# Fitting an antibody to a Brevibacillus helix-turn-helix protein

The surface this antibody covers is mostly helical, with a short loop at one edge, and it mixes acidic side chains with exposed hydrophobic ones. It belongs to a helix-turn-helix domain-containing protein from Brevibacillus. The binder is an Fv, a pair of heavy and light variable domains.

Target sequence: MNLLTLVKRAQNNDESAMVEIIERFEPKIRKSLKFTDIGVRDDIHQEIIFRMIKAVKSYKLPKKSN

Starting design: VH: EVQLVESGGGLVQPGGSLRLSCAASGYTISRRLIHWVRQAPGKGLEWIGGINPTNRNTIFSPKFKGRFTISADTSKNTAYLQMNSLRAEDTAVYYCARSGYFPDFIYWGQGTLVTVSS VL: DIQMTQSPSSLSASVGDRVTITCRASSSVDFFRLHWYQQKPGKAPKLLIYSTRILASGVPSRFSGSRSGTDFTLTISSLQPEDFATYYCQQGEEGDTPVTFGQGTKVEIK

Modelled complex:
């Protein structure tokens, strides 16, 4: 399923779609935190997830004019 | 590294008062709420309240409103739980915890034991 | 205020068993604001799962969470010796709504 379809579903309160979006980005998030101090890594990870959920909810889906 | 350390627990007589401290390190307490949670021996977790250290606003469980107060001193990176008119049923381990973003309790202190005994 | 009722209060299980713990909310709780904790004797609680399904750092994949309506479920797919503990759910809201915990579920060795 492509990312835009998942975003549309997540914006309509489909919890599984939101989780799939998070899971698709999880490896990249973990990689970006690789050299972050272990003592704050979880806090930063949660902030990224929280901001991702907000961004998905507010994303304006592209529309094509006729 | 985020660490929370509670102190100030001990033995106190019924009707007494006690102030617990929650010293934070690796994190400035003004960023997220600090909460107090207690656990009586053999019992479950019981939320007491929390504080926004920036504006000093508090939220309390209705059970504890009036006898307990929560404060913070950002210059000492420390939150406090003031307990008054203590009773035997207040005997518990008292934890401080820092909220995460959902708001879950992502960081916990080790707890400090308060024993209220005649 | 939202009450969280856990079931069962305790259970006995063997290593390798599938374990399911349910937390029922007295009213609607946002999917992202229900969390699970593990607590071993003499230790502080440890965040296990936040936002219903997201594993905290270092938590093994045998732990999972789900929701059906007002029922939230923690599942351990194959119980390990280190999983014998007490588990709590917790709901939290931004703003003025009080935080509440479930009463706990003790998982014991059979």
């Amino acid at each position: 399923m492509n990312l835009l379809t998942l975003v549309k579903r997540a914006q309509n309160n489909d919890e599984s779609a939101m989780v799939e979006i998070i899971e698709r980005f999880e490896p990249k998030i973990r990689k970006s935190l690789k050299f972050t101090d272990i003592g704050v890594r979880d806090d930063i990870h949660q902030e990224i997830i929280f901001r991702m959920i907000k961004a998905v909810k507010s994303y304006k889906l592209p529309k094509k004019s006729n | 590294e985020v660490q929370l350390v509670e102190s100030g627990g001990g033995l106190v007589q019924p009707g007494g008062s006690l102030r617990l401290s929650c010293a934070a390190s690796g994190y400035t307490i003004s960023r997220r709420l600090i909460h107090w949670v207690r656990q009586a021996p053999g019992k479950g977790l019981e939320w007491i309240g929390g504080i926004n250290p920036t504006n000093r606003n508090t939220i309390f469980s209705p059970k504890f409103k009036g006898r307990f107060t929560i404060s913070a001193d950002t210059s000492k990176n420390t939150a406090y739980l003031q307990m008054n008119s203590l009773r035997a049923e207040d005997t518990a381990v008292y934890y401080c915890a820092r909220s995460g973003y959902f708001p879950d309790f992502i960081y916990w202190g080790q707890g400090t034991l308060v024993t209220v005994s005649s | 205020d939202i009450q969280m009722t856990q079931s069962p209060s305790s259970l006995s299980a063997s290593v390798g068993d599938r374990v399911t713990i349910t937390c029922r909310a007295s009213s609607s709780v946002d999917f992202f604001r229900l969390h699970w904790y593990q607590q071993k004797p003499g230790k502080a609680p440890k965040l296990l799962i936040y936002s219903t399904r997201i594993l905290a750092s270092g938590v093994p994949s045998r732990f999972s969470g789900s929701r059906s309506g007002t029922d939230f479920t923690l599942t351990i797919s194959s119980l390990q010796p280190e999983d014998f503990a007490t588990y709590y759910c917790q709901q939290g809201e931004e703003g003025d709504t009080p935080v509440t915990f479930g009463q706990g579920t003790k998982v014991e060795i059979k």

Every gain, loss and tie described here is a computational estimate, as is every structure; none is measured. Each step mutates the best design so far, called the parent. Binder residues carry H: or L: for the heavy or light chain, and target residues have no prefix. Numbering runs sequentially along each chain rather than following an antibody scheme.

## 1. What does H:Y101K do in CDR-H3?

It scores level with the parent and is not kept. H:Tyr101 lies against Gln46, Glu47 and Phe50, with a backbone hydrogen bond to Gln46 and a hydrogen bond to Glu47. Lysine keeps the packing and backbone bond and forms a salt bridge with Glu47, as does H:Arg32. Its long hydrocarbon stem may stand in for the ring.

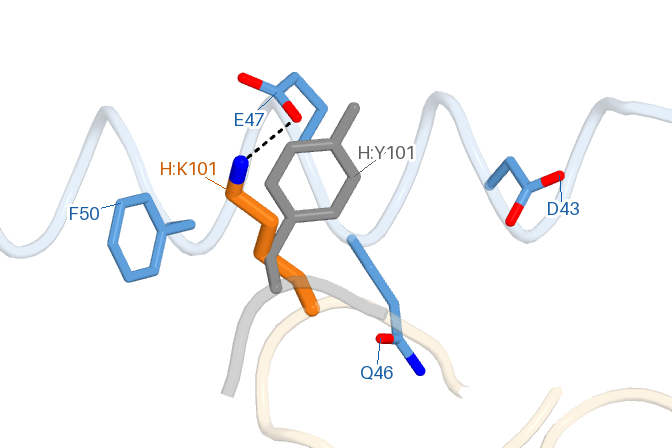
H:Y101K beside Asp43, Gln46, Glu47 and Phe50, with the old side chain gray, the new one orange and target residues blue. Only one of the repeated predictions is pictured each time, with dashes for its possible hydrogen bonds; some don't hold up in repeat predictions, and the text doesn't count them.

## 2. How does H:D104S + L:S57T fare?

The pair scores above the parent and is carried forward. In CDR-H3, H:Ser104 hydrogen-bonds to Gln46 just as the aspartate does. In CDR-L2, L:Thr57 retains serine's hydrogen bond to Asp42 and adds a backbone bond to it. Elsewhere, L:Phe31 gains a backbone bond to Glu15 and L:Phe32 reaches Ile22, while H:Glu1 loses its packing against Gly39 and L:Arg53 leaves Val19.

Removing a negative charge near an acidic surface could help, as could the added bonding, but neither mutation is tested alone.

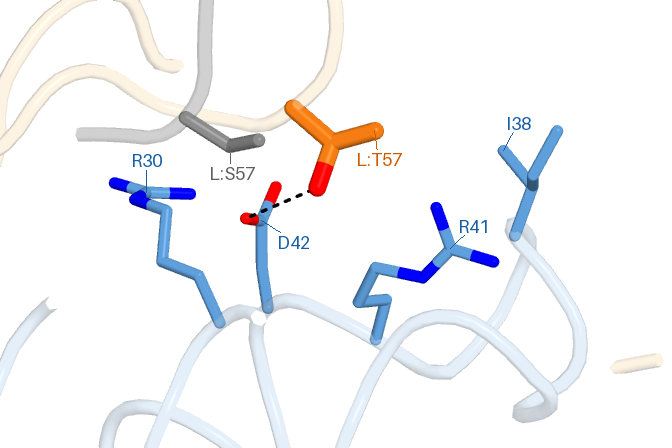
L:S57T with target residues Arg30, Ile38, Arg41 and Asp42.

## 3. What happens with L:Y50L in the framework?

This mutation is computed to be strongly unfavorable, so the parent stays. L:Tyr50 rests against Asp42 and Gln46 and hydrogen-bonds to His45, whereas leucine keeps only the Gln46 contact. Nearby, L:Phe31 takes over Met18 and Ile22 from L:Phe32. A shorter, branched side chain apparently cannot cover this stretch of helix as tyrosine does, even a framework position being part of the interface here.

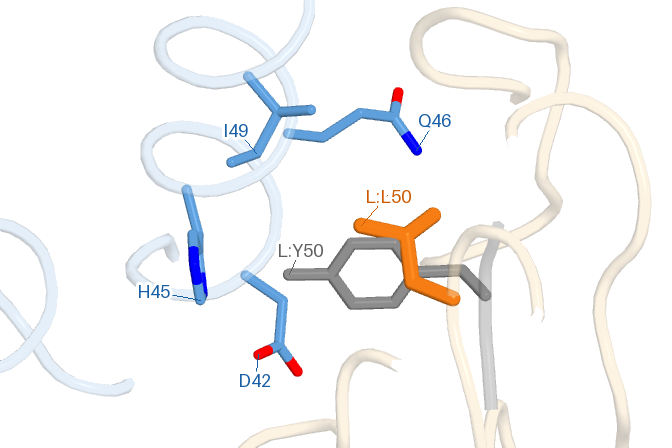
L:Y50L with Asp42, His45, Gln46 and Ile49.

## 4. What comes of H:I29V + H:G100D?

The result scores below the parent and is dropped. In CDR-H1, H:Ile29 has no lasting contact, while valine meets Asp43 and Ile44 and makes a backbone bond to Asp43. In CDR-H3, H:Gly100 only grazes the target, while aspartate sits against Gln46 and hydrogen-bonds to it.

However, H:Arg98 loses its salt bridge to Asp43. That loss, or a new carboxylate near the target's acids, may outweigh the added contacts.

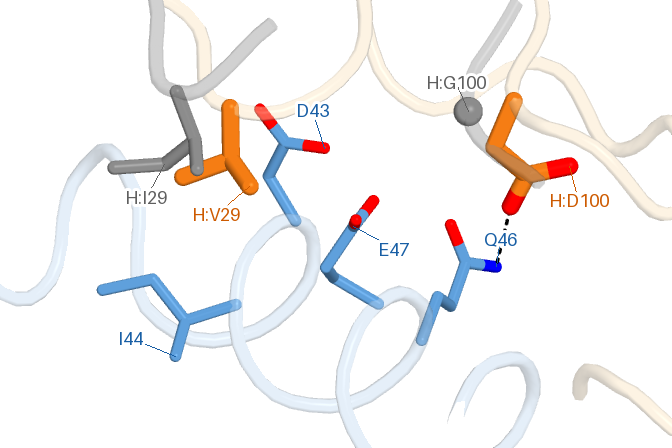
H:I29V + H:G100D with Asp43, Ile44, Gln46 and Glu47.

## 5. How does CDR-L2 respond to L:R53K + L:T57P?

This variant scores far below the parent, which stays in place. L:Arg53 forms a salt bridge with Glu23, but the lysine lies against Val19 instead. Proline touches Arg41, Asp42 and His45 yet loses threonine's hydrogen bonds to Asp42. The contacts that L:Phe31 and L:Phe32 gain in step 2 also disappear.

Proline has neither a hydroxyl nor a backbone NH to donate, making it a plausible cause, although the lost salt bridge could also matter.

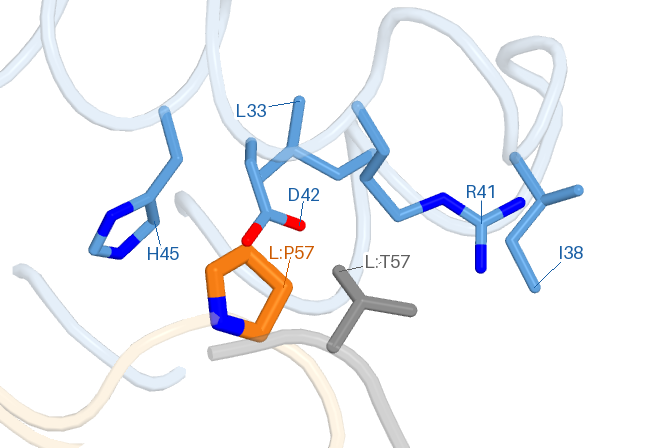
L:T57P with Leu33, Ile38, Arg41, Asp42 and His45.

## 6. What is the effect of H:I106T + L:R53K?

It is computed to be neutral, and neither mutation is kept. H:Ile106 in CDR-H3 lies across Asp42, Asp43 and Gln46, which the smaller threonine only brushes. This time L:Lys53 preserves the salt bridge to Glu23. Lysine therefore seems able to replace arginine, which points toward proline as the larger problem in step 5 without proving it.

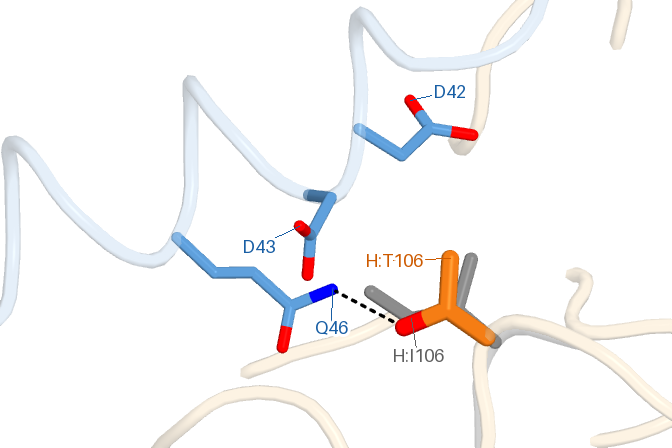
H:I106T with Asp42, Asp43 and Gln46.

## 7. What does L:D30S change in CDR-L1?

The mutation is computed to be favorable and joins the parent. L:Asp30 makes only glancing contact with Glu15, whereas serine hydrogen-bonds to it. Since this mutation comes alone, the gain belongs to it. The likely reason is that a neutral hydrogen-bond donor replaces a carboxylate that would repel the glutamate.

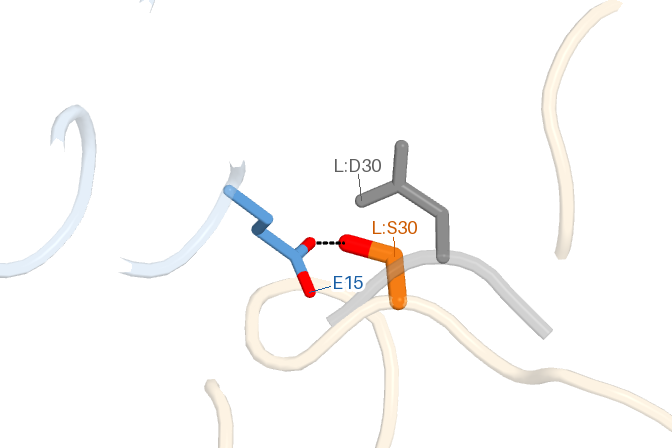
L:D30S beside the target's Glu15.

## 8. Where does H:S104A + H:Y107W land?

It scores about even with the parent and is set aside. Alanine lacks a hydroxyl and gives up the hydrogen bond from H:Ser104 to Gln46. At the end of CDR-H3, tryptophan exchanges the bond between H:Tyr107 and the Gly39 backbone for packing against Val40 and Asp43. Either those bonds contribute little or the new packing offsets their loss.

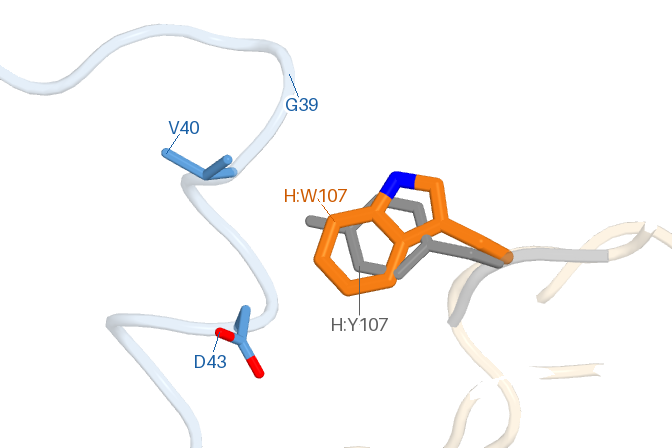
H:Y107W with Gly39, Val40 and Asp43.

## 9. How does H:Y107N + L:S30M compare?

The pair is computed to be unfavorable and is discarded. Asparagine loses tyrosine's bond to the Gly39 backbone and finds no stable partner. Methionine cannot reproduce the hydrogen bond from L:Ser30 and merely skims Glu15. L:Ile54 also slips off His45. Given step 7, losing the serine is a reasonable explanation, though the mutations are not separated here.

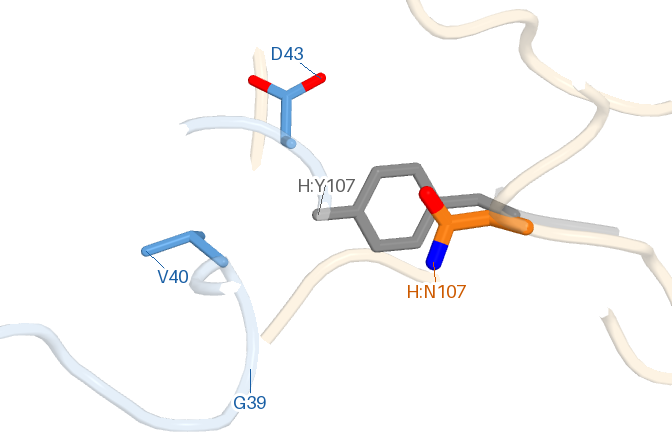
H:Y107N with Gly39, Val40 and Asp43.

## 10. What follows from L:Y50F + L:I54W?

This design scores above the parent and replaces it. L:Phe50 gives up tyrosine's hydrogen bond to His45 and its contact with Asp42, but keeps a ring against His45 and Gln46 and reaches Ile49. In CDR-L2, L:Ile54 touches only His45, while tryptophan spreads over Ile22, Glu23, Glu26 and Ile49 and hydrogen-bonds to Glu23. L:Leu55 gains a backbone bond to Arg30, and L:Phe32 lets go of Ile49.

Tryptophan's broad ring and NH donor seem well matched to this partly greasy, partly acidic patch, although the credit belongs to the pair. Alongside step 3, the result suggests that the ring of L:Tyr50 matters more than its hydroxyl.

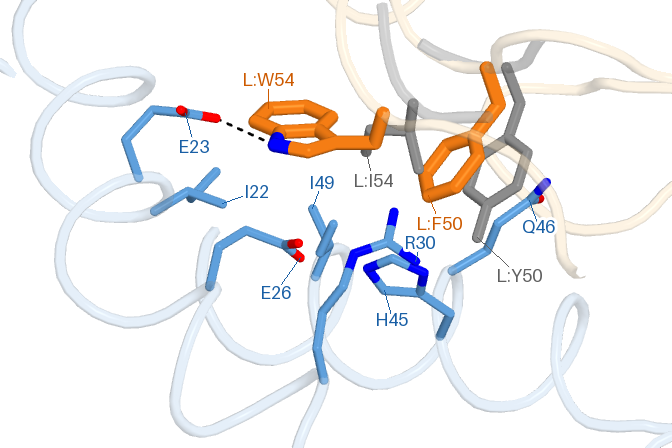
L:Y50F + L:I54W with Ile22, Glu23, Glu26, Arg30, His45, Gln46 and Ile49.

## 11. What does H:S30A + H:Y107L do?

The change is computed to be neutral, leaving the parent as it is. Neither H:Ser30 in CDR-H1 nor its replacement holds a contact with the target. Leucine loses tyrosine's bond to Gly39 and its packing against Asp43, while H:Arg32 picks up a salt bridge to Asp43. The tyrosine looks dispensable, unless that bridge is compensating.

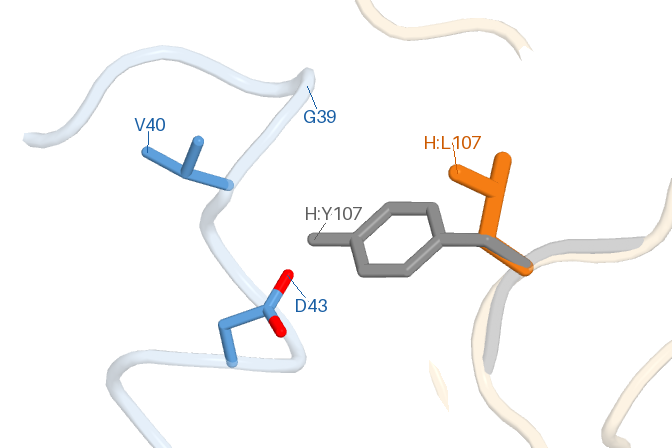
H:Y107L with Gly39, Val40 and Asp43.

## 12. How does CDR-H3 take H:S104H?

It scores on a par with the parent and is not adopted. Histidine leans against Gln46 in place of serine's hydrogen bond. Together with the alanine in step 8, this suggests that the bond is optional and that there is room for a modest ring.

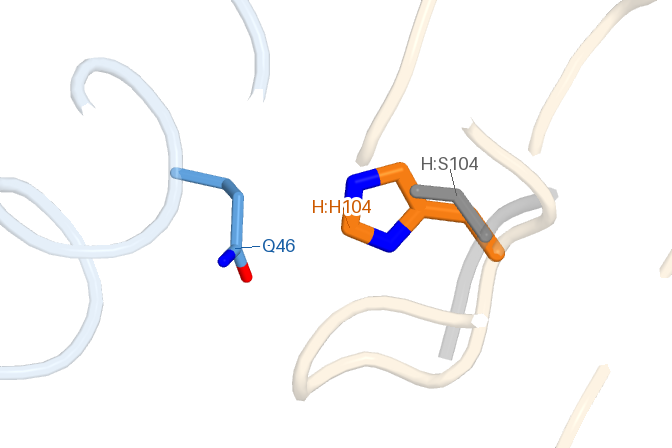
H:S104H beside Gln46.

## 13. What about H:S104R?

Arginine scores far below the parent, so serine stays. The hydrogen bond to Gln46 goes, and no persistent contact replaces it. The contacts do not explain so large a drop, since alanine and histidine also lose that bond. Arginine's length or the cost of burying its charge may be responsible.

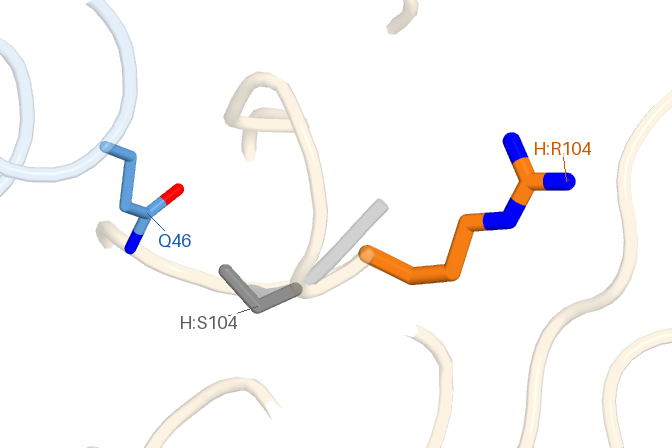
H:S104R beside Gln46.

## 14. How does H:S30R + H:Y107S turn out?

The pair is computed to make little difference and is left behind. H:Arg30 stays out of steady contact, like the serine it replaces. H:Ser107 loses tyrosine's contacts with Gly39 and Asp43, this time with no new bridge elsewhere. That strengthens the inference that this position is permissive and that L:S30M drives the decline in step 9.

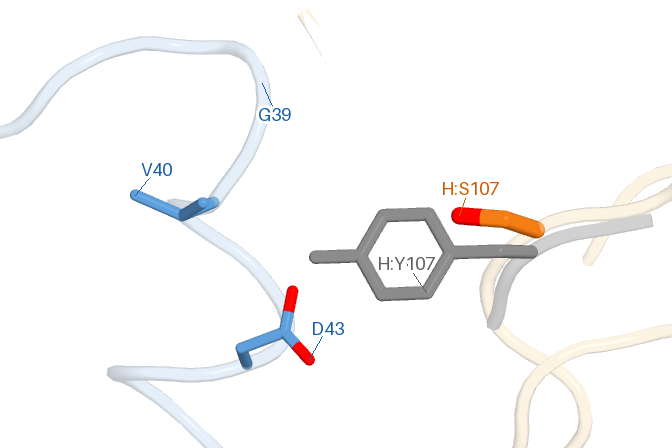
H:Y107S with Gly39, Val40 and Asp43.

## 15. What results from H:G100S + L:F32L?

The variant scores below the parent and is not retained. Serine adds packing and a hydrogen bond at Gln46, which glycine hardly reaches. In CDR-L1, L:Phe32 covers Met18, Val19, Ile22 and Ile53, but leucine reaches only Ile53.

Uncovering that hydrophobic patch is a likely cost. Still, both replacements of H:Gly100 occur in unfavorable pairs, so the loop may also need glycine's flexibility.

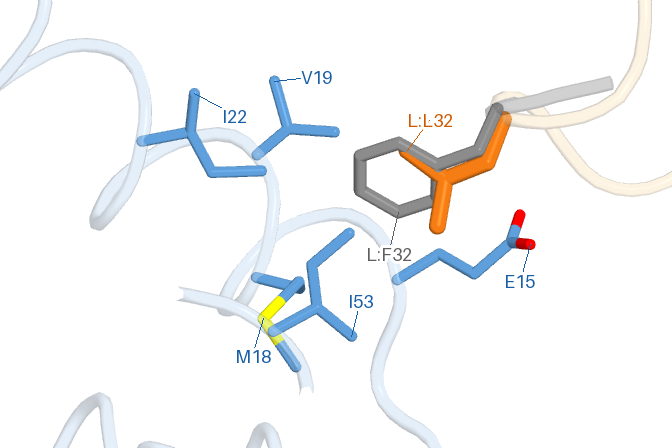
L:F32L with Glu15, Met18, Val19, Ile22 and Ile53.

## 16. What happens with H:F102P + L:F31L?

The combination is computed to be unfavorable, and the parent stands. H:Phe102 in CDR-H3 nestles against Gln46, Ile49, Phe50 and Ile53, while proline only grazes Gln46. Neighboring H:Tyr101 loses its packing against Gln46 and Glu47, although H:Arg32 gains salt bridges to Asp43 and Glu47.

L:Leu31 keeps phenylalanine's backbone bond to Glu15 and its contact with Val19, and adds packing against Glu15. The proline is thus the likelier cause, perhaps by removing a ring and constraining the loop.

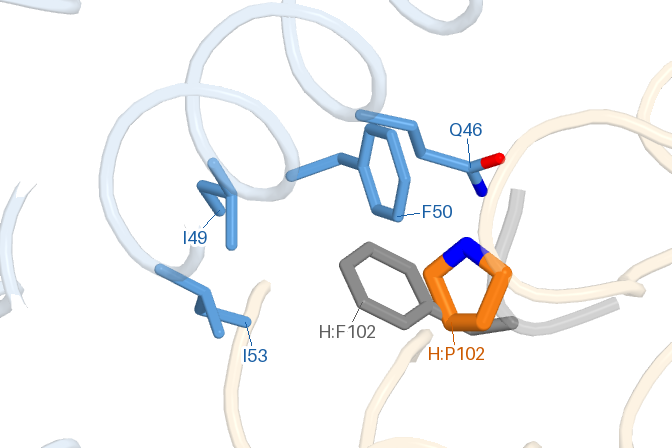
H:F102P with Gln46, Ile49, Phe50 and Ile53.

## The resulting design

The best design is the one from step 10, carrying H:D104S + L:D30S + L:Y50F + L:I54W + L:S57T. It scores far above the start, and its interface is predicted with confidence.

Final design: VH: EVQLVESGGGLVQPGGSLRLSCAASGYTISRRLIHWVRQAPGKGLEWIGGINPTNRNTIFSPKFKGRFTISADTSKNTAYLQMNSLRAEDTAVYYCARSGYFPSFIYWGQGTLVTVSS VL: DIQMTQSPSSLSASVGDRVTITCRASSSVSFFRLHWYQQKPGKAPKLLIFSTRWLATGVPSRFSGSRSGTDFTLTISSLQPEDFATYYCQQGEEGDTPVTFGQGTKVEIK

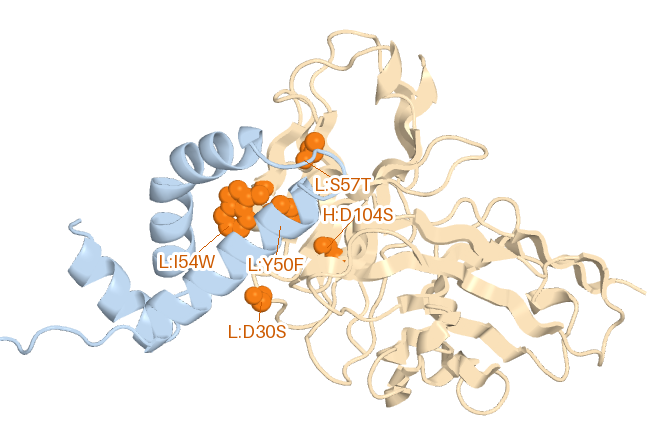
The whole final complex, with the target pale blue, the binder pale orange and side chains that differ from the start as orange spheres.

## What this target wants from a binder

The predictions favor aromatic rings over the target's helices: H:Phe102 against Ile49, Phe50 and Ile53, L:Phe32 across Met18, Val19 and Ile22, L:Phe50 along His45 and Gln46, and L:Trp54 spanning Ile22 and Ile49. The evidence is cleanest at light-chain position 50, since the others change only in pairs.

Around those rings, they favor small, neutral hydrogen-bonding side chains facing the acids, with L:Ser30 at Glu15 and L:Thr57 at Asp42. A positive residue at light-chain position 53 pairs with Glu23. On the heavy chain, position 104 accepts serine, alanine or histidine, position 101 accepts tyrosine or lysine, and positions 30 and 107 appear permissive.

The predictions argue against shrinking the rings of L:Phe50 or L:Phe32 to leucine, placing aspartate near the target's acids, and putting arginine in place of H:Ser104. Designs with proline in place of L:Thr57 or H:Phe102 also score lower, as do those that replace H:Gly100, even when they add new contacts.